Side-chain replacements in a minibinder against a ParB/Sulfiredoxin domain-containing protein

The target is a ParB/Sulfiredoxin domain-containing protein from Streptomyces.

Target sequence: MKYRGEMPTSCINDQQIRPTEYRKWRHAVRYFEQRDKDRRKVEELKVSIAERGLQVPIILGVSDRYPDVYVADGHHRAVALMQLGVLTFPFHWYWITSFGGVRMEREPFPFHLL

Starting binder sequence: QHLSRRTRRRLHRLGAAVDRELNPLPASDDPKAEDDEEENEEEVRALFRSLFVGEVGEAAFERLFAEI

Here is the predicted structure of the unmutated complex.
């Protein structure tokens, strides 16, 4: 499958797969802990993931404008995965080129960036 | 590269929205971080359009860009 795959959850960290909505993963965790709605969402996801696996894939973004890999969508899901300690998670990805256009579903995920 | 953190964040929001448009998935449930940084909106729109309009077309681009 060209644009989707399975990723080790251990790759979710501040050096490999980084958050976009937060500066670091600990900031995402604290933000969710401080708000009842977000805390409940993470807990609901942990129950669902433990029972049925992750149903909505995390979306990863890659760009040749910078070397890092980011979570483009799925910060609650990422925190839930990390807190449960599951081994892998399903993801979709896209690649943004410096010369315009987005490459989706065209090549294997560039694991060498991790 | 010289993208601000706000611009990079919006870039990936749009990339995820385009992926959802092309691969039917549920709408995002991520909370959007509050933003106090300044941006040149015209420059950002032009850049993002150049990157995504080929994938989804003008109408979808405008709709998705308005959401980020």
């Amino acid at each position: 499958m060209k644009y989707r795959g399975e990723m080790p959850t251990s790759c979710i960290n501040d050096q490999q797969i980084r958050p976009t909505e937060y500066r670091k993963w600990r900031h995402a965790v604290r933000y969710f802990e401080q708000r009842d709605k977000d805390r409940r969402k993470v807990e609901e996801l942990k129950v669902s993931i433990a029972e049925r696996g992750l149903q909505v894939p995390i979306i990863l973004g890659v760009s040749d404008r910078y070397p890092d890999v980011y979570v483009a969508d799925g910060h609650h899901r990422a925190v839930a995965l990390m807190q449960l300690g599951v081994l892998t998670f399903p993801f979709h990805w896209y690649w943004i080129t410096s010369f315009g256009g987005v490459r989706m579903e065209r090549e294997p995920f560039p694991f060498h960036l991790l | 590269q010289h993208l601000s953190r706000r611009t990079r964040r919006r870039l990936h929001r749009l990339g995820a929205a385009v992926d959802r448009e092309l691969n039917p998935l549920p709408a995002s449930d991520d909370p959007k971080a509050e933003d106090d940084e300044e941006e040149n909106e015209e420059e950002v729109r032009a850049l993002f359009r150049s990157l995504f309009v080929g994938e989804v077309g003008e109408a979808a681009f405008e709709r998705l860009f308005a959401e980020i």

All structures and binding effects described here are computed, and none has been measured.

Step 1. The binder is modified through Leu51Phe, and its predicted affinity for the target holds about steady. Leu51, in the binder's second helix, rests against target Ile96 and Gly100 and forms main-chain hydrogen bonds with target Gly101 and Val102. Phenylalanine keeps the packing and reaches target Arg65, but the hydrogen bonds disappear, so gain and loss may cancel. The starting sequence remains the working design.

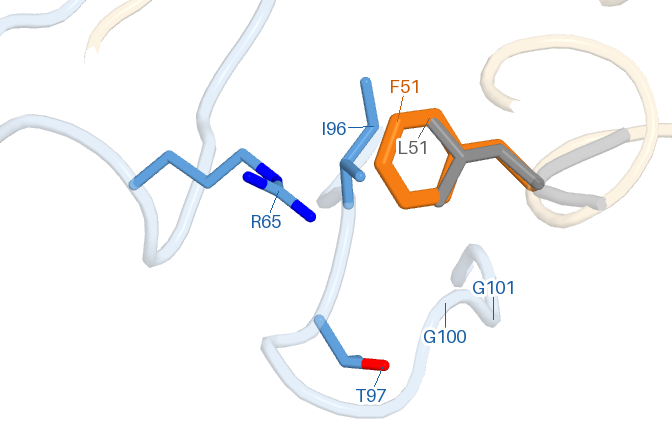
Binder Leu51Phe, with the old side chain in gray, the new one in orange, and target Arg65, Ile96, Gly100 and Gly101 in blue. Dashes in these pictures mark polar contacts in a single prediction; the discussion ignores those that don't recur across predictions.

Step 2. For the variant with Pro26Leu and Leu51Val, predicted affinity falls sharply relative to the working design. Binder Pro26, in the loop between the helices, had touched target Val56, while Leu51 covered target Ile96 and Gly100. The variant cannot be placed reliably on the target. Losing proline may loosen the loop, and valine may be too short to stand in for leucine, but the two effects cannot be separated. Neither replacement is kept.

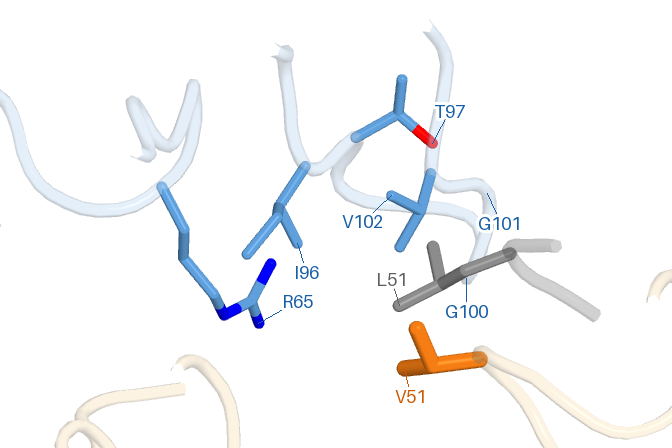
Binder Leu51Val beside target Arg65, Ile96, Gly100 and Val102.

Step 3. With Pro31Asp and Glu55Lys, the binder is predicted to hold the target more firmly. In the binder's central loop, Pro31 had nestled against target Tyr31, Phe32 and His76; aspartate gives this up and lies near the like charge of target Asp38. Just past the second helix, binder Glu55 had leaned on target Val102, whereas lysine hydrogen-bonds to that residue's backbone. Elsewhere, binder Arg5 and Asp30 stop packing against target Arg23 and Asp73, respectively, and binder Leu51 loses its bond to target Gly101. These changes, mostly losses, do not readily explain the gain, and this step cannot assign it to either replacement. Both enter the working design.

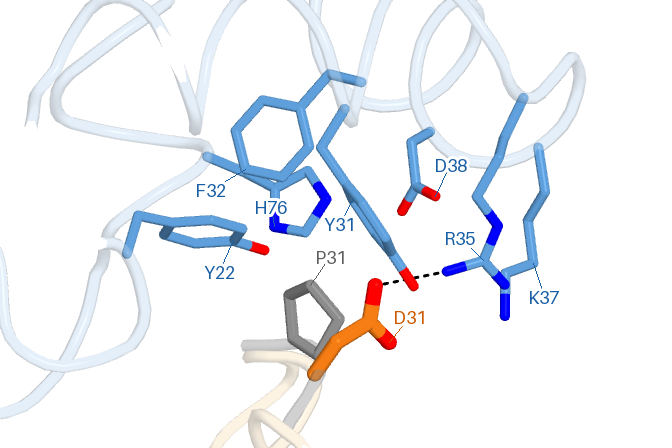
Binder Pro31Asp among target Tyr31, Phe32, Lys37, Asp38 and His76.

Step 4. The replacement Lys55Leu is made, and the binder's computed affinity drops steeply. Leucine has no side-chain donor to maintain the hydrogen bond to the backbone of target Val102, and no dependable bound arrangement emerges. The site appears to benefit from lysine's polar tip, its positive charge, or both. Lys55 stays.

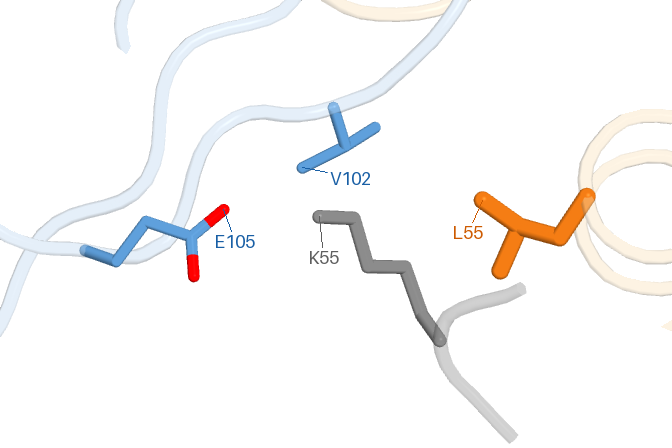
Binder Lys55Leu, overlaid on the earlier design's pose, near target Val102 and Glu105.

Step 5. For the Ala16Trp variant, expected affinity falls far below that of the working design. Ala16, in the binder's first helix, sets its methyl group against target Ile59 and Ala72. The variant's position on the target is uncertain. The helix probably lies too close to these strand residues to admit a bulky indole ring, and alanine is retained.

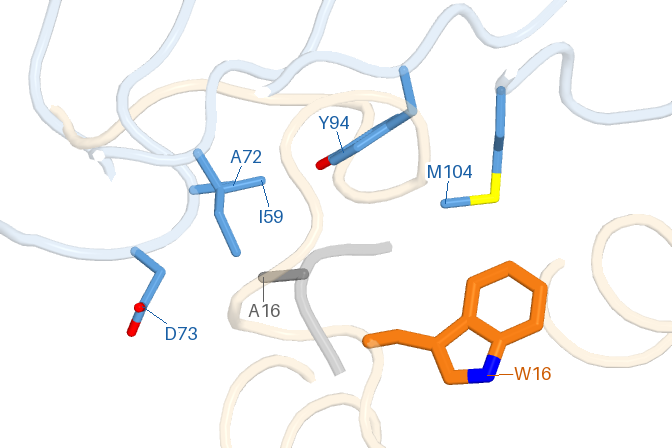
Binder Ala16Trp, superimposed on the earlier design's pose, with target Ile59, Ala72, Asp73 and Tyr94.

Step 6. With Asp36Glu and Leu51Phe, the binder is modelled as holding the target less firmly. Binder loop position 36 makes no lasting target contact with either acid. Phe51 preserves leucine's packing against target Ile96 and Gly100 and its main-chain bond to Val102, and also touches target Gly101. The contacts offer no clear cause for the decline. Leu51Phe was roughly neutral in step 1, but on a different background, so Asp36Glu cannot be blamed with certainty. Both are discarded.

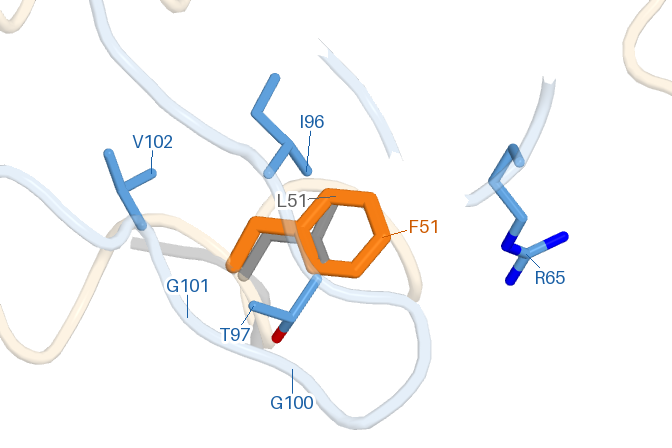
Binder Leu51Phe next to target Arg65, Ile96, Gly100, Gly101 and Val102.

Step 7. The binder is altered through Ala33Met and Lys55Leu, and its predicted affinity falls greatly. Binder Ala33 had lain against target Glu21, bonding to it through its own backbone, and Lys55 had bonded to target Val102. No trustworthy complex is obtained for the variant. Because Lys55Leu alone caused a large loss in step 4, little can be learned here about methionine at position 33. The working design is unchanged.

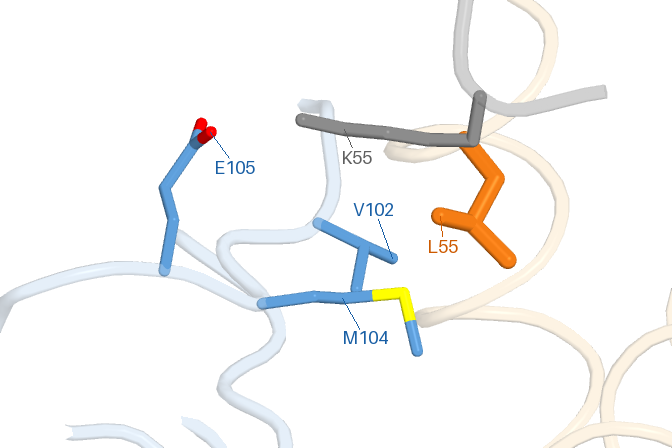
Binder Lys55Leu, laid onto the earlier design's pose, with target Val102, Met104 and Glu105.

Step 8. For the variant carrying Pro26Tyr and Ser28Phe, computed affinity is much lower than for the working design. Binder Pro26 had met target Val56, and the Ser28 hydroxyl had hydrogen-bonded to target Asp73. Phenylalanine cannot supply that bond, and two aromatic rings may crowd a loop that runs close to the target. With no well-defined binding mode and neither replacement tried alone, the cause stays open. Neither is carried forward.

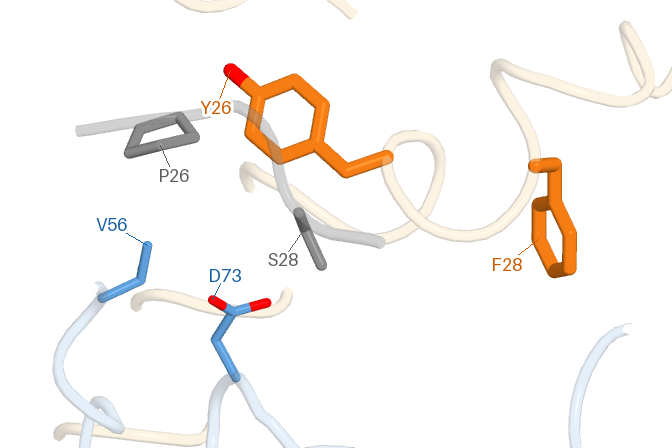
Binder Pro26Tyr and Ser28Phe, overlaid on the earlier design's pose, with target Val56 and Asp73.

Step 9. With His12Ile and Pro26Tyr, the binder is expected to hold the target far less firmly. In the starting complex, His12 of the first helix sits among target Thr20, Gly61, Tyr70 and Tyr94 and hydrogen-bonds to Tyr94. Isoleucine has neither the flat ring nor the nitrogens that seem to suit this partly polar pocket, and the variant finds no reliable placement. However, the proline facing target Val56 is also replaced, as in steps 2 and 8, so the loss cannot be pinned on position 12. Both replacements are dropped.

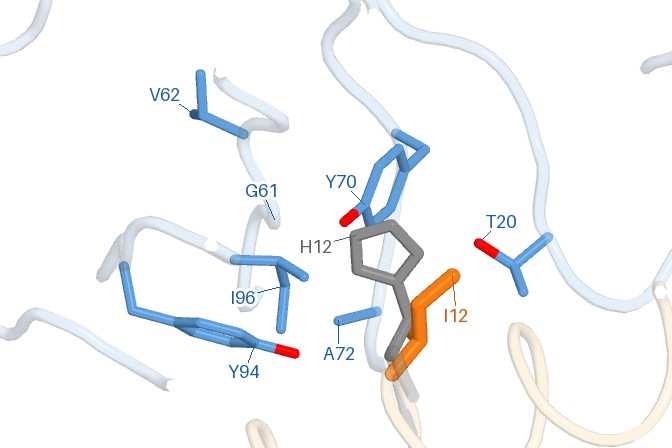
Binder His12Ile among target Thr20, Gly61, Tyr70, Ala72 and Tyr94.

Step 10. The binder is modified through Leu25Ser, and its modelled affinity declines sharply. Loop residue Leu25 had covered target Pro57 and His92, whereas the small, polar serine makes no persistent contact. Binder Asp19 also loses its packing and hydrogen bond with target His92, and binder Arg9 its salt bridge with target Glu21, although binder Asp30 again packs against target Asp73. Leucine may therefore be a hydrophobic anchor that also helps seat the first helix. It is retained.

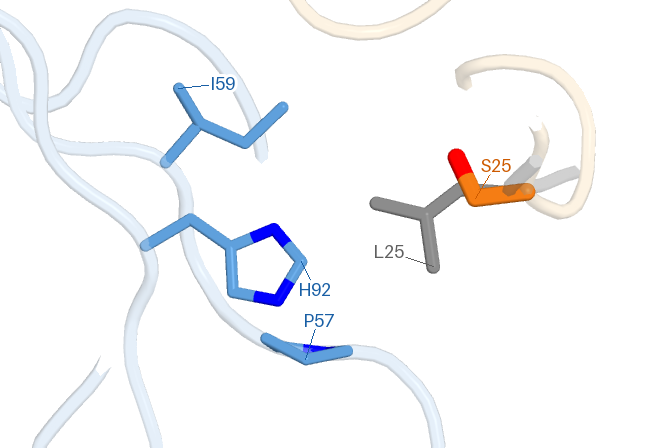
Binder Leu25Ser beside target Pro57, Ile59 and His92.

Step 11. For the Asp31Ala variant, predicted affinity falls steeply relative to the working design. Alanine removes the like-charge approach to target Asp38 and adds a hydrogen bond from its backbone to target Tyr22. Both changes look favorable, so they do not account for the result. One possibility is that the carboxylate gains more from nearby basic residues, such as target Lys37, than it loses to Asp38. Asp31 stays.

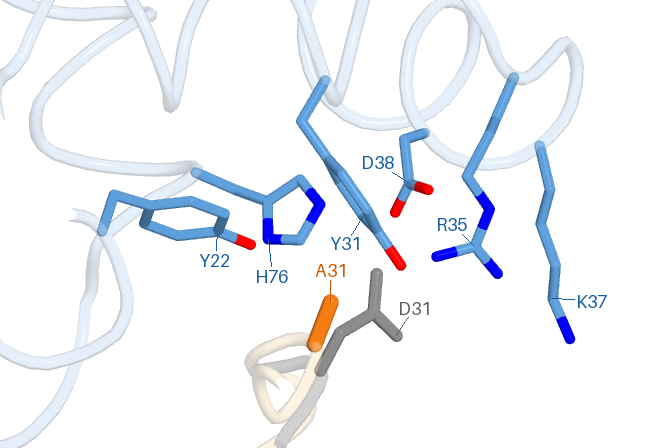
Binder Asp31Ala with target Tyr22, Arg35, Lys37 and Asp38.

Step 12. With Leu25Tyr, the binder's computed hold on the target is much weaker. Tyrosine keeps leucine's contacts with target Pro57 and His92 and extends to target Val56. However, the salt bridge from binder Arg9 to target Glu21 is lost, as is the hydrogen bond from binder Lys55 to target Val102. The larger ring may shift the whole binder; together with step 10, this suggests a site that suits a nonpolar side chain of leucine's size. Tyrosine is not adopted.

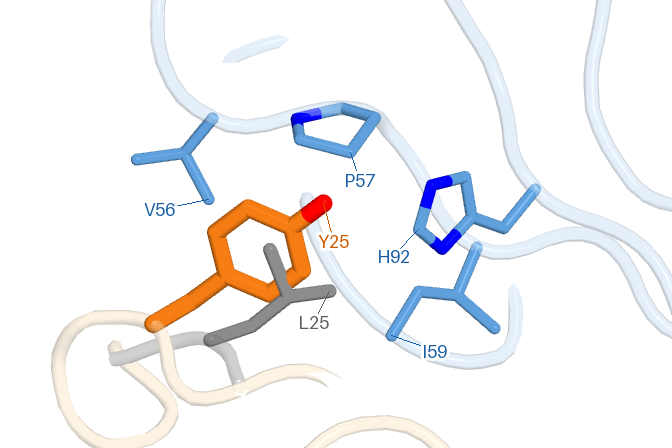
Binder Leu25Tyr next to target Val56, Pro57, Ile59 and His92.

Step 13. The replacement Asp31Pro restores the starting residue, and predicted affinity falls. Proline regains its contacts with target Tyr31, Phe32 and His76 and removes the like charge near target Asp38. Since binder Lys55 remains, the comparison isolates position 31 and shows that aspartate is favored in this background. As in step 11, a helpful negative charge may be lost, with proline's packing perhaps compensating better than alanine does. The working design keeps Asp31.

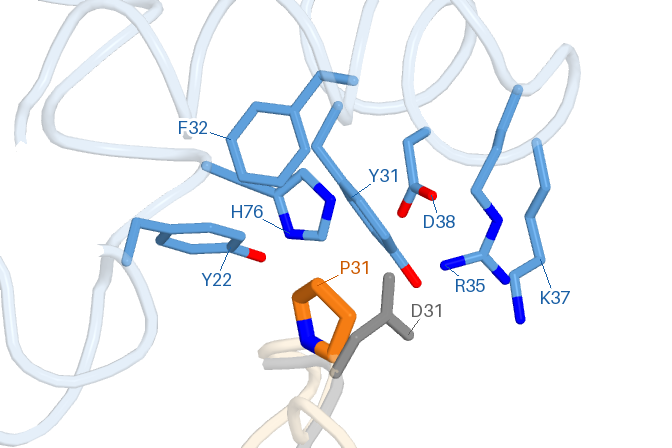
Binder Asp31Pro among target Tyr31, Phe32, Lys37, Asp38 and His76.

Step 14. For the Arg9His variant, expected affinity drops far below that of the working design. From the first helix, Arg9 had hydrogen-bonded to the backbone of target Thr20 and lain along target Glu21 in a salt bridge. Histidine is shorter and mostly uncharged at neutral pH, so it probably cannot reproduce these interactions. The variant has no convincing bound position, and arginine is kept.

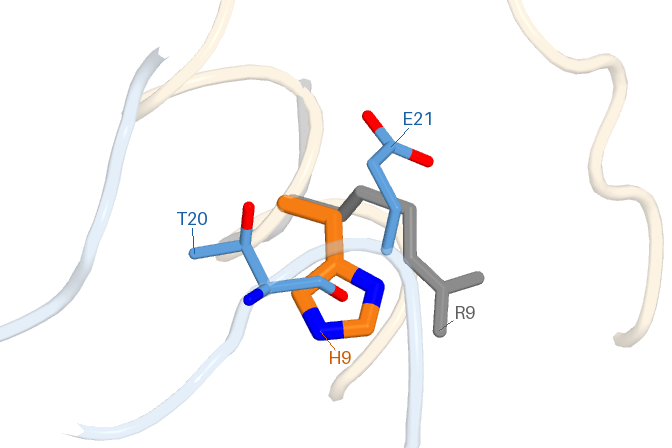
Binder Arg9His, superimposed on the earlier design's pose, with target Thr20 and Glu21.

Step 15. With Leu11Gly, the binder is predicted to hold the target much more loosely. Leu11 had given the first helix a hydrophobic contact with target Ile96, and without it the complex is poorly defined. Glycine both removes the side chain and tends to destabilize helices, and either effect could be responsible. Leu11 remains.

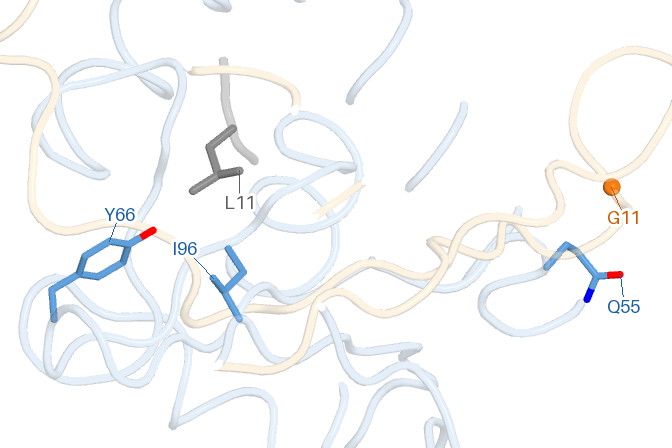
Binder Leu11Gly, laid onto the earlier design's pose, with target Gln55, Tyr66 and Ile96.

Step 16. The binder is modified through Asp19Val, and its predicted affinity rises greatly. Asp19, in the first helix, had pressed against target Ile59, His92 and Met104 and hydrogen-bonded to His92. Valine forfeits that bond but keeps these neighbors and adds target Tyr94, while binder Arg8 loses contact with target Tyr70. The patch is largely nonpolar, so a compact hydrophobic residue probably covers it without the cost of stripping water from a carboxylate. The replacement joins the working design.

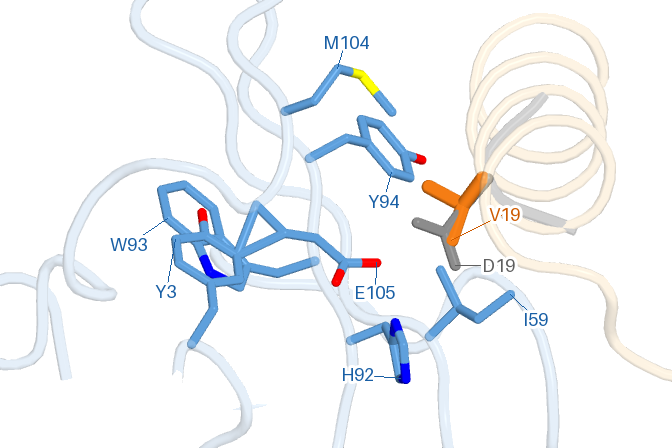
Binder Asp19Val among target Ile59, His92, Tyr94 and Met104.

The best design overall carries Asp19Val, Pro31Asp and Glu55Lys. It is predicted to bind far better than the starting design, and its interface is modelled with confidence.

Final binder sequence: QHLSRRTRRRLHRLGAAVVRELNPLPASDDDKAEDDEEENEEEVRALFRSLFVGKVGEAAFERLFAEI

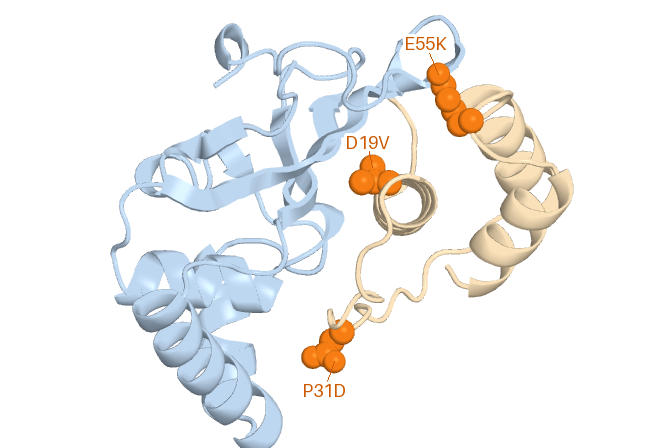
The whole final complex, with the target in pale blue, the binder in pale orange and the side chains that differ from the start as orange spheres.

The predictions favor a first helix that presents closely fitted nonpolar side chains to the target's strands: Leu11 against target Ile96, the small Ala16 against target Ile59 and Ala72, and Val19 on the target patch of Ile59, His92, Tyr94 and Met104. On the same helix, the long, basic Arg9 engages target Thr20 and Glu21, although in the final model the salt bridge to Glu21 comes from binder Arg13. Binder His12 bonds to target Tyr94, but it was never replaced alone.

In the central loop, the predictions favor a mid-sized hydrophobic residue, Leu25, against target Pro57, and an acidic one, Asp31, which in the final model pairs with target Lys37. Between them, binder Pro26 meets target Val56 and Ser28 bonds to target Asp73, both tested only in paired replacements. The untested Asp29 and Asp30 engage target Lys41 and Arg77, and target Gly74 and His75, respectively. Farther along, binder Leu51 covers target Ile96 and Gly100, where phenylalanine brings no gain, and Lys55 donates a hydrogen bond to the backbone of target Val102.

The predictions disfavor histidine at binder position 9, glycine at 11, great bulk at 16, an acid at 19, a small polar or large aromatic residue at 25, alanine or proline at 31, and leucine at 55. Extra local contact does not by itself raise predicted affinity, particularly when polar interactions elsewhere are lost.